# An antibody against a helical face of a DUF86 protein

The site on this DUF86 domain-containing protein from Methylocystaceae posed a problem of mixed chemistry. Its helices set methionines, leucines and isoleucines close to both basic and acidic side chains, so a binder had to cover a greasy surface while accommodating charges of either sign. All structures and binding outcomes described here came from computation, and none was measured in the laboratory.

Target sequence: MRRKTPLAPVGHMLESAVLALSYVEGMSKDDFVADRRTRQAVVMNLLIIGEMAGRLARDHNEFCAKYPDAPWLKMTSMRNRIAHGYFELDLDIVWDTVNYSLPELIAFLEPIHKELLRQDSRC

Starting antibody Fv: VH: EVQLVESGGGLVQPGGSLRLSCAASGFTFSDYYIHWVRQAPGKGLEWVARIDPDVSDTRYADSVKGRFTISADTSKNTAYLQMNSLRAEDTAVYYCARAKSPGFFFEENFDYWGQGTLVTVSS VL: DIQMTQSPSSLSASVGDRVTITCRASQDLYRGRINRLAWYQQKPGKAPKLLIYWDNKLQSGVPSRFSGSGSGTDFTLTISSLQPEDFATYYCQQSSRRTYTFGQGTKVEIK

Predicted starting complex, target first:
């Protein structure tokens, strides 16, 4: 029997959210729009979040069902937008996601990740 | 020019059904949530339902759950509200409104509203 | 569900007056670094019009005499110098927990 838990995907999502938020610390929106390196780094972390949300939905549907208010499909949709339309990406959406959605995602995932770590250490 | 045009209102008997339409133009339909908000004669505003056309995610007020169904046809840029088991208290002007859908946990406010369509539920 | 209570239910004022309307939420509306509260104006027979979003951001095309302020659960709409076209009903609305609750409205009437 193969044991796979949502611990790793949740951990990756949390790490990427913290990184993306840290990358824009102290920036204005105009600073962000002008900084290609930071934009690319932020977008990569959003892609990781969406990919991990997609894996959770596919491989751990019962876990996702515990949190029906979490926007699993919307996070997956963001990954698809980045992968298939990076150059058409709306920078206002990216900026707003990082500054206003990621803090909420972190607050949502932190207690879940902590509980998953506790469960894993009982092995 | 942004436009939201409601249609399908009318007089219906209690227990009956009615389908409202919200035809949208002047913006990218899948980038916005579409909401229905109603206002009974002489009363305040009451949120009814919303759809995220991007991922077909829906939400409903408790007062309409199980009776109303919101849907969207992105090829026609149109949202629908199917109203079943109508009651006298469902009598209202029904507005559709849009809200920008820019992130995971992020929901914006209703920046454009249609003119409304009247639904009267009476014997 | 988050309950939204507006005060007062109605008021009478003269052109040029400073008008203040308050809105109290039953729960904290601060999420993702913003207060998820909006203010709308509605005139009879018309659809509501967005005035203020995210507590204190002025919607494009709205006169600067409208302003919003607040924190957490307590919010205020201020009209600094009331104009004839400002006689209307005003609603606050929350969007913080994927439901959308309006206050009961405040009717601003000519004195």
């Amino acid at each position: 029997m193969r044991r796979k838990t949502p611990l790793a995907p949740v951990g990756h999502m949390l790490e990427s959210a913290v990184l993306a938020l840290s990358y824009v610390e102290g920036m204005s929106k105009d600073d962000f729009v002008a900084d290609r390196r930071t934009r690319q780094a932020v977008v990569m972390n959003l892609l990781i979040i969406g990919e991990m949300a997609g894996r959770l939905a596919r491989d751990h549907n019962e876990f996702c069902a515990k949190y029906p208010d979490a926007p699993w499909l919307k996070m997956t949709s963001m990954r698809n937008r980045i992968a298939h339309g990076y150059f058409e990406l709306d920078l206002d959406i990216v900026w707003d996601t990082v500054n206003y959605s990621l803090p909420e995602l972190i607050a949502f995932l932190e207690p879940i990740h902590k509980e998953l770590l506790r469960q894993d250490s009982r092995c | 020019e942004v436009q939201l045009v409601e249609s399908g209102g009318g007089l219906v008997q209690p227990g009956g059904s009615l389908r409202l339409s919200c035809a949208a133009s002047g913006f990218t339909f899948s980038d916005y949530y579409i909401h229905w908000v109603r206002q009974a004669p002489g009363k305040g505003l009451e949120w009814v339902a919303r759809i995220d056309p991007d991922v077909s995610d829906t939400r409903y007020a408790d007062s309409v759950k199980g009776r109303f169904t919101i849907s969207a046809d992105t090829s026609k840029n149109t949202a629908y509200l199917q109203m079943n088991s109508l009651r006298a208290e469902d009598t209202a002007v029904y507005y559709c409104a849009r809200a920008k859908s820019p992130g995971f946990f992020f929901e914006e406010n209703f920046d454009y509203w249609g003119q409304g369509t009247l639904v009267t539920v009476s014997s | 569900d988050i309950q939204m209570t507006q005060s007062p239910s109605s008021l009478s004022a003269s052109v040029g007056d400073r008008v203040t309307i308050t809105c109290r939420a039953s729960q904290d509306l601060y999420r993702g670094r913003i207060n998820r509260l909006a203010w709308y104006q509605q005139k009879p027979g018309k659809a509501p019009k967005l005035l203020i979003y995210w507590d204190n951001k002025l919607q494009s095309g709205v006169p600067s005499r409208f302003s919003g302020s607040g924190s957490g659960t307590d919010f205020t709409l201020t009209i600094s110098s009331l104009q004839p076209e400002d006689f209307a009903t005003y609603y606050c609305q929350q969007s913080s927990r994927r439901t959308y609750t309006f206050g009961q409205g405040t009717k601003v009437e000519i004195k």

Numbering is sequential along each chain, and antibody residues are marked heavy or light. At the start, heavy F104 and F105 in CDR-H3 lay against the target's hydrophobic surface. Heavy D31, D52 and D54 faced target K74 and R81, while the light chain reached target Y100 and E104. This design was the first reference, the running best against which each mutant was compared.

## Heavy G to L at position 103

Changing G to L at heavy position 103 gave a mutant predicted to bind better, and it became the reference. The CDR-H3 glycine had only grazed the target. Leucine rested against target M78, I93 and T97, and its backbone hydrogen-bonded to T97 in place of heavy P102. The gain probably came from burying nonpolar surface that glycine could not cover.

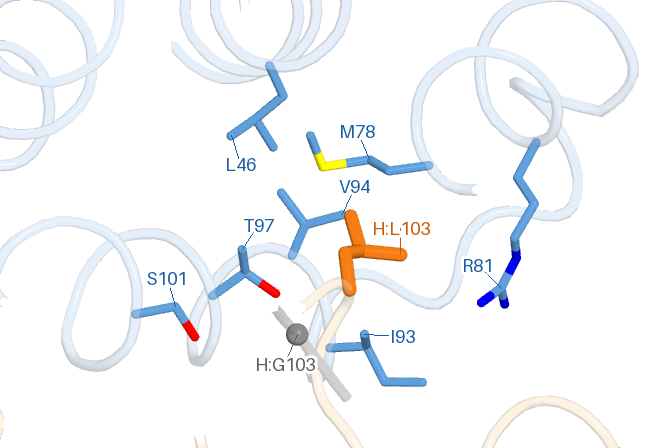
Heavy G to L at position 103, with the old residue gray, the new side chain orange and target residues, including M78, I93 and T97, blue. These views use one predicted model apiece and draw its polar contacts as dashes; a bond that most other predictions lack is treated as absent in the text.

## Heavy F to I at position 104

With F to I at heavy position 104, predicted binding was about the same, so the reference stood. Isoleucine kept the contacts with target K74, M75, M78, T97 and S101, but lost P71, L102, L105 and the backbone hydrogen bond to S101. The ring's longer reach was apparently dispensable.

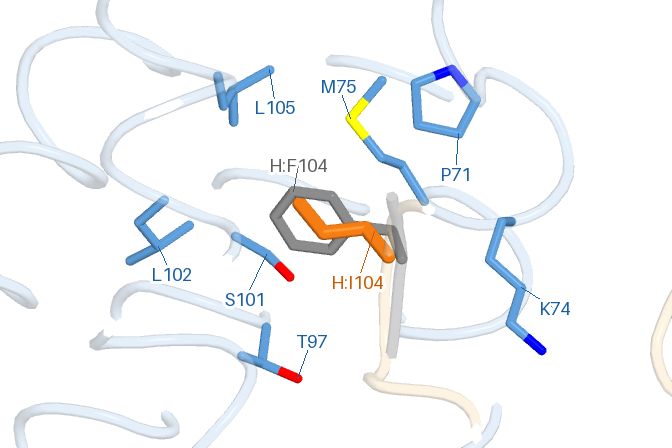
Heavy F to I at position 104, beside target M75, T97, S101 and L105.

## Heavy L to V at position 103

The mutant carrying L to V at heavy position 103 was predicted to bind worse. Valine still touched target I93 and T97, but gave up M78 and the backbone hydrogen bond to T97. Being hydrophobic seemed insufficient without the length to reach the methionine, and leucine stayed.

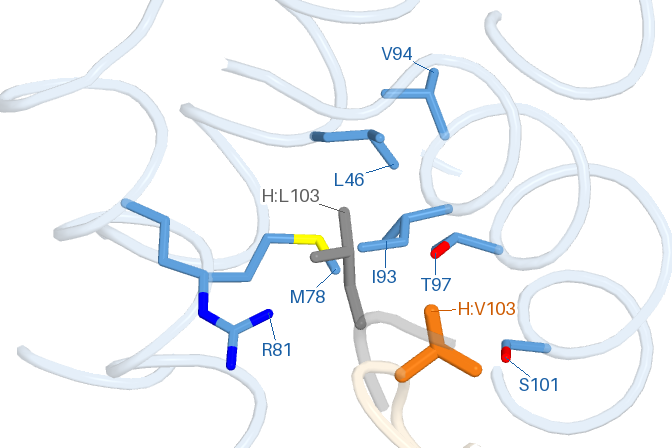
Heavy L to V at position 103, near target M78, I93 and T97.

## Heavy S to Y at 30, F to H at 104 and F to I at 105; light R to H at 98

Together, heavy S to Y at position 30, F to H at 104 and F to I at 105, with light R to H at 98, gave a mutant predicted to bind far worse. The pose shifted. Heavy H104 left the hydrophobic patch for target D96, and heavy I105 moved onto target M75 and M78. Heavy Y30 met target H84 and light H98 hydrogen-bonded to target D69, but heavy D54 lost its salt bridge to target K74. Polar histidine may have suited the patch poorly, though no single change could be blamed, and none was kept.

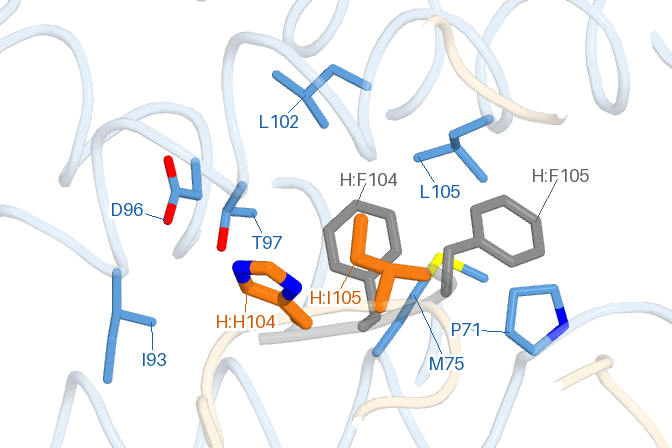
Heavy F to H at position 104 and F to I at 105, with target P71, M75 and D96.

## Light G to R at position 32

G to R at light position 32, in CDR-L1, worsened predicted binding and was dropped. Where glycine had made little contact, arginine formed a salt bridge with target E104. Its neighbour, light R33, exchanged packing against target L21 and P103 for a hydrogen bond to the backbone of target N99. An exposed ion pair competes with water and may not have repaid the lost packing.

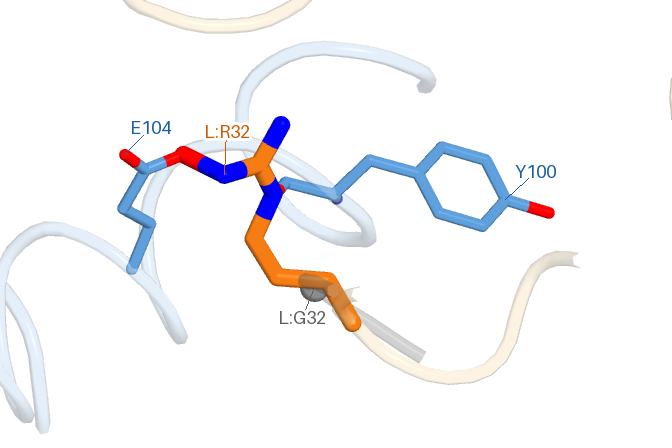
Light G to R at position 32, beside target Y100 and E104.

## Heavy F to H at position 105

After F to H at heavy position 105, the antibody was predicted to bind worse, so phenylalanine remained. Its ring had lain against target P71, S101, E104 and L105, whereas histidine only brushed P71 and S101. Heavy F106 moved from target Y100 to P71 and E104. The more polar ring was probably a poor match for this surface.

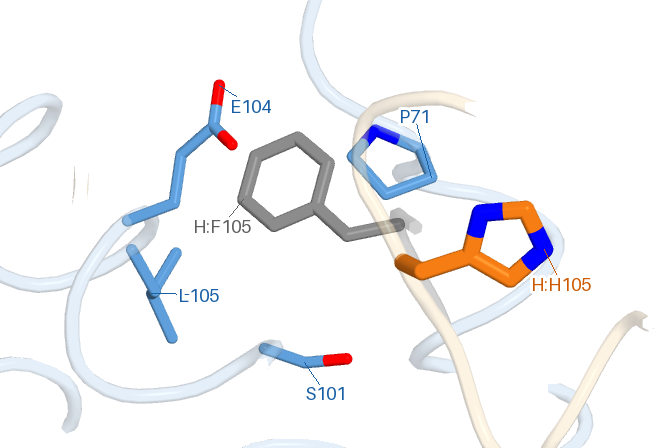
Heavy F to H at position 105, with target P71, S101, E104 and L105.

## Heavy S to K at position 101

The change of S to K at heavy position 101 made predicted binding far worse and was discarded. The small CDR-H3 serine had scarcely met the target. Lysine brought a positive charge close to target R81, and the bridge between heavy D54 and target K74 disappeared. Repulsion in this basic region was the likely cause, and new hydrogen bonds elsewhere did not compensate.

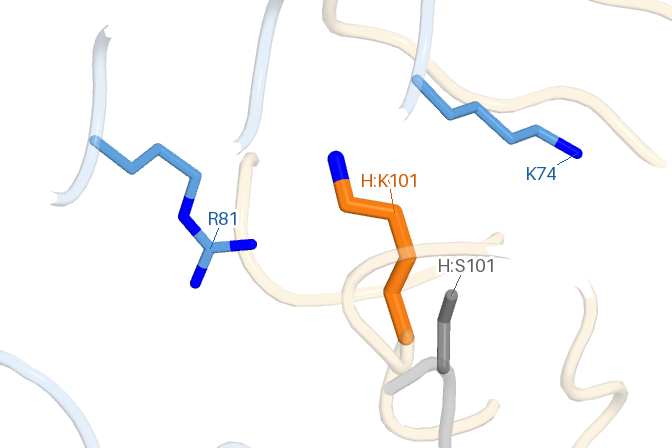
Heavy S to K at position 101, near target K74 and R81.

## Light R to K at position 98

R to K at light position 98 left predicted binding essentially unchanged, and the reference kept arginine. This CDR-L3 residue had leaned on target D69, while lysine found no lasting partner. That contact therefore seemed to contribute little.

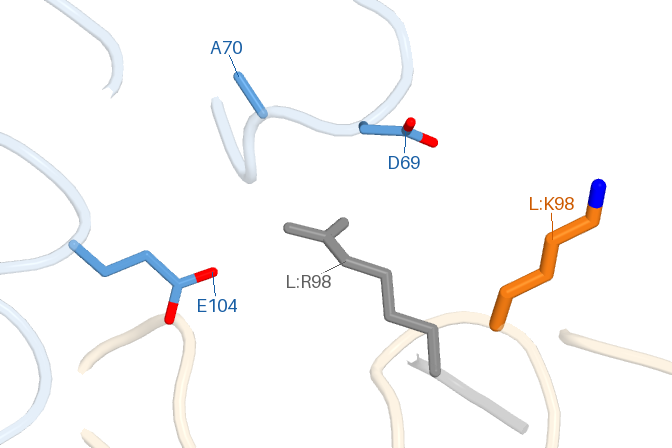
Light R to K at position 98, with target D69, A70 and E104.

## Heavy D to E at 31, K to R at 100, L to I at 103 and F to L at 104

A mutant combining heavy D to E at position 31, K to R at 100, L to I at 103 and F to L at 104 was predicted to bind worse and was set aside. Heavy R100 gained a salt bridge to target D96, but heavy E31 lost the one to target R81. Heavy I103 no longer held target T97, and heavy L104 missed target M78, L102 and L105. Each change was conservative, yet together they thinned the interface, and their separate costs were unknown.

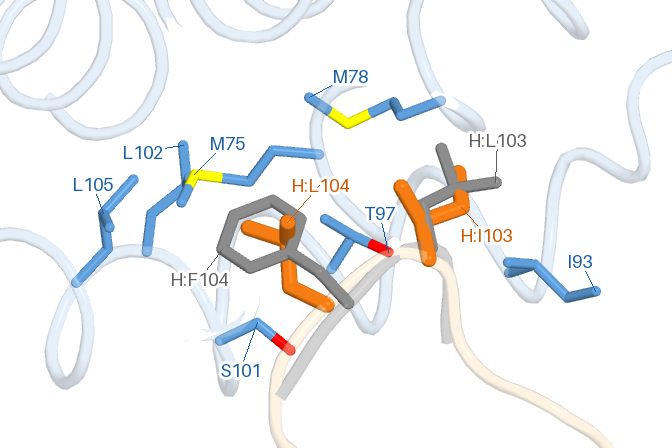
Heavy F to L at position 104 and L to I at 103, among target M75, M78, I93 and T97.

## Heavy D to Y at position 52

With D to Y at heavy position 52, in CDR-H2, the mutant was predicted to bind far worse. Tyrosine still lay against target K74 and hydrogen-bonded to target R81, but the salt bridges from both heavy D52 and D54 to K74 were gone. A neutral ring apparently could not replace the charge beside that lysine, and aspartate stayed.

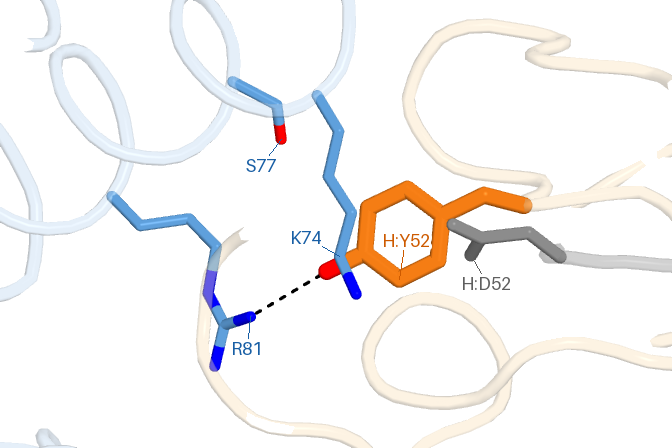
Heavy D to Y at position 52, beside target K74, S77 and R81.

## Heavy D to E at 54, P to Y at 102 and F to G at 105; light R to K at 36

Heavy D to E at position 54, P to Y at 102 and F to G at 105, with light R to K at 36, produced a mutant predicted to bind better. It became the reference. Heavy E54 preserved the bonds to target K74 and S77, and heavy Y102 rested on target D96 where proline had met T97. Light K36 formed a salt bridge with target E104, which arginine had hardly reached.

Heavy G105 surrendered the phenylalanine's packing, while heavy F106 picked up target P71. A ring at heavy position 105 was thus unnecessary in this combination, although whether glycine helped or was merely tolerated remained unresolved.

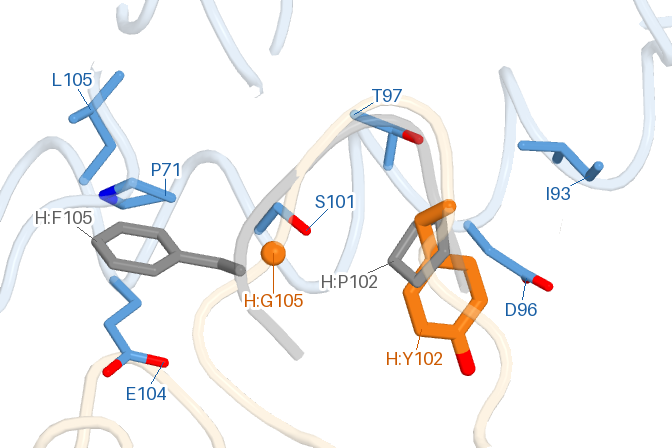
Heavy P to Y at position 102 and F to G at 105, with target P71, D96, T97 and E104.

## Heavy F to M at position 104

The mutant with F to M at heavy position 104 was predicted to bind about as well as the reference and was not adopted. Methionine lost target K74 and the backbone hydrogen bond to S101, but still covered M75, M78, T97, S101, L102 and L105. A flexible nonpolar chain seemed an adequate substitute for the ring.

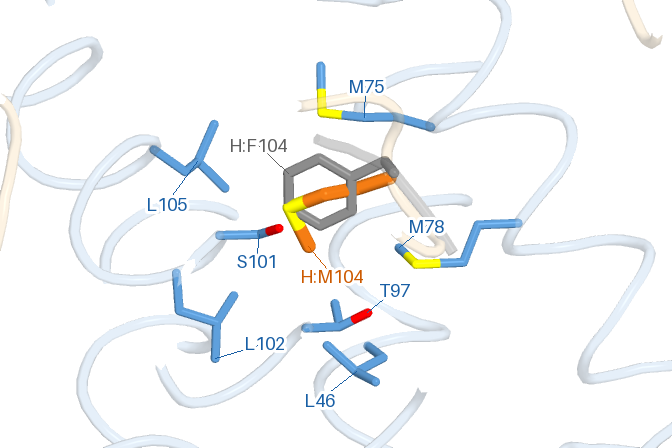
Heavy F to M at position 104, among target M75, M78, L102 and L105.

## Heavy F to I at position 104, alongside heavy G105

On this reference, F to I at heavy position 104 improved predicted binding and was carried forward. Isoleucine held target M75, M78, T97, S101 and L102, giving up K74, L105 and the backbone hydrogen bond. Elsewhere, heavy Y102 gained target T97, and the backbone of heavy S30 hydrogen-bonded to target K74. The same change had been neutral earlier, so the altered loop may have accommodated a compact side chain better. Isoleucine's own contacts did not explain the gain.

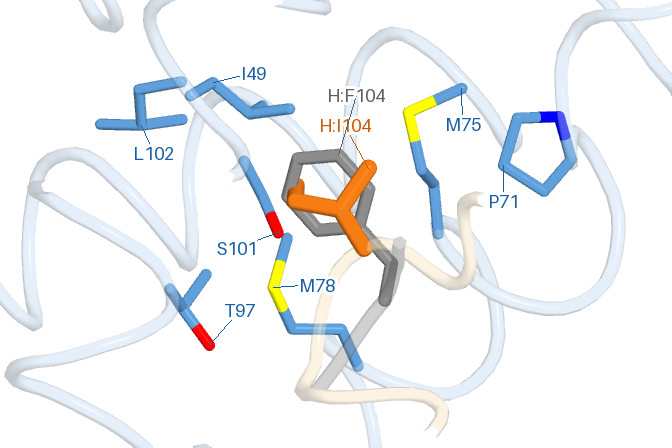
Heavy F to I at position 104, with target M75, M78, T97, S101 and L102.

## Light R to E at position 98

R to E at light position 98 gave a mutant predicted to bind worse, and arginine stayed. Arginine had rested against target D69. Glutamate made a backbone hydrogen bond there but put its negative charge close to that aspartate. Since lysine had lost the contact without penalty, repulsion was the likelier explanation.

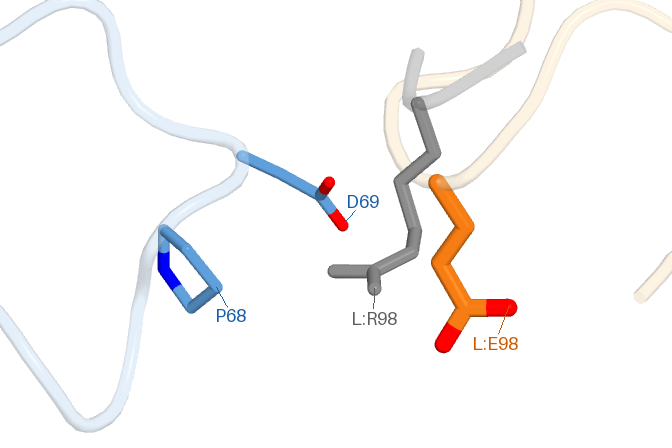
Light R to E at position 98, beside target P68 and D69.

## The resulting design and the target's preferences

The best design carried heavy E54, Y102, L103, I104 and G105 with light K36. It was predicted to bind far better than the start, and its interface was modelled with confidence.

Final sequence: VH: EVQLVESGGGLVQPGGSLRLSCAASGFTFSDYYIHWVRQAPGKGLEWVARIDPEVSDTRYADSVKGRFTISADTSKNTAYLQMNSLRAEDTAVYYCARAKSYLIGFEENFDYWGQGTLVTVSS VL: DIQMTQSPSSLSASVGDRVTITCRASQDLYRGRINKLAWYQQKPGKAPKLLIYWDNKLQSGVPSRFSGSGSGTDFTLTISSLQPEDFATYYCQQSSRRTYTFGQGTKVEIK

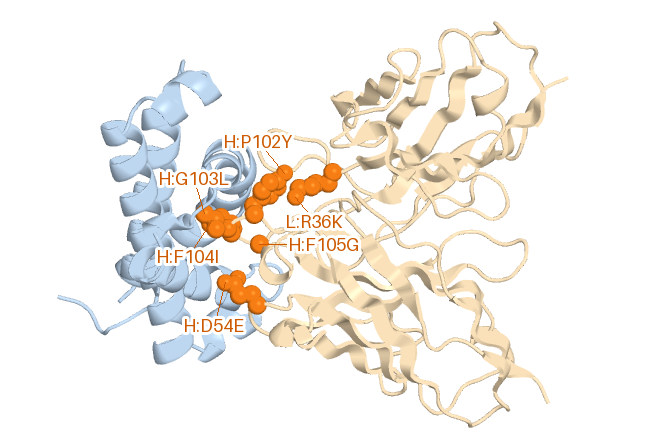
The whole final complex, with the target pale blue, the antibody pale orange and side chains that differ from the start as orange spheres.

The predictions favored a nonpolar CDR-H3 tip. At heavy position 103 they preferred leucine, long enough to reach target M78 as well as I93 and T97, over glycine or valine. Heavy position 104, over target M75 and M78, accepted phenylalanine, methionine or isoleucine, with isoleucine ahead only in the later background. Histidine was disfavored at heavy position 105, and in the final design heavy F106 covered target P71 and L105.

Around that core, the predictions favored complementary charge: acids at heavy positions 31, 52 and 54 facing target K74 and R81, with the clearest evidence for D52. Light K36 paired with target E104, though its contribution was never isolated. The things to avoid were a positive charge at heavy position 101, a negative charge at light position 98, and a new salt bridge gained at the expense of existing packing.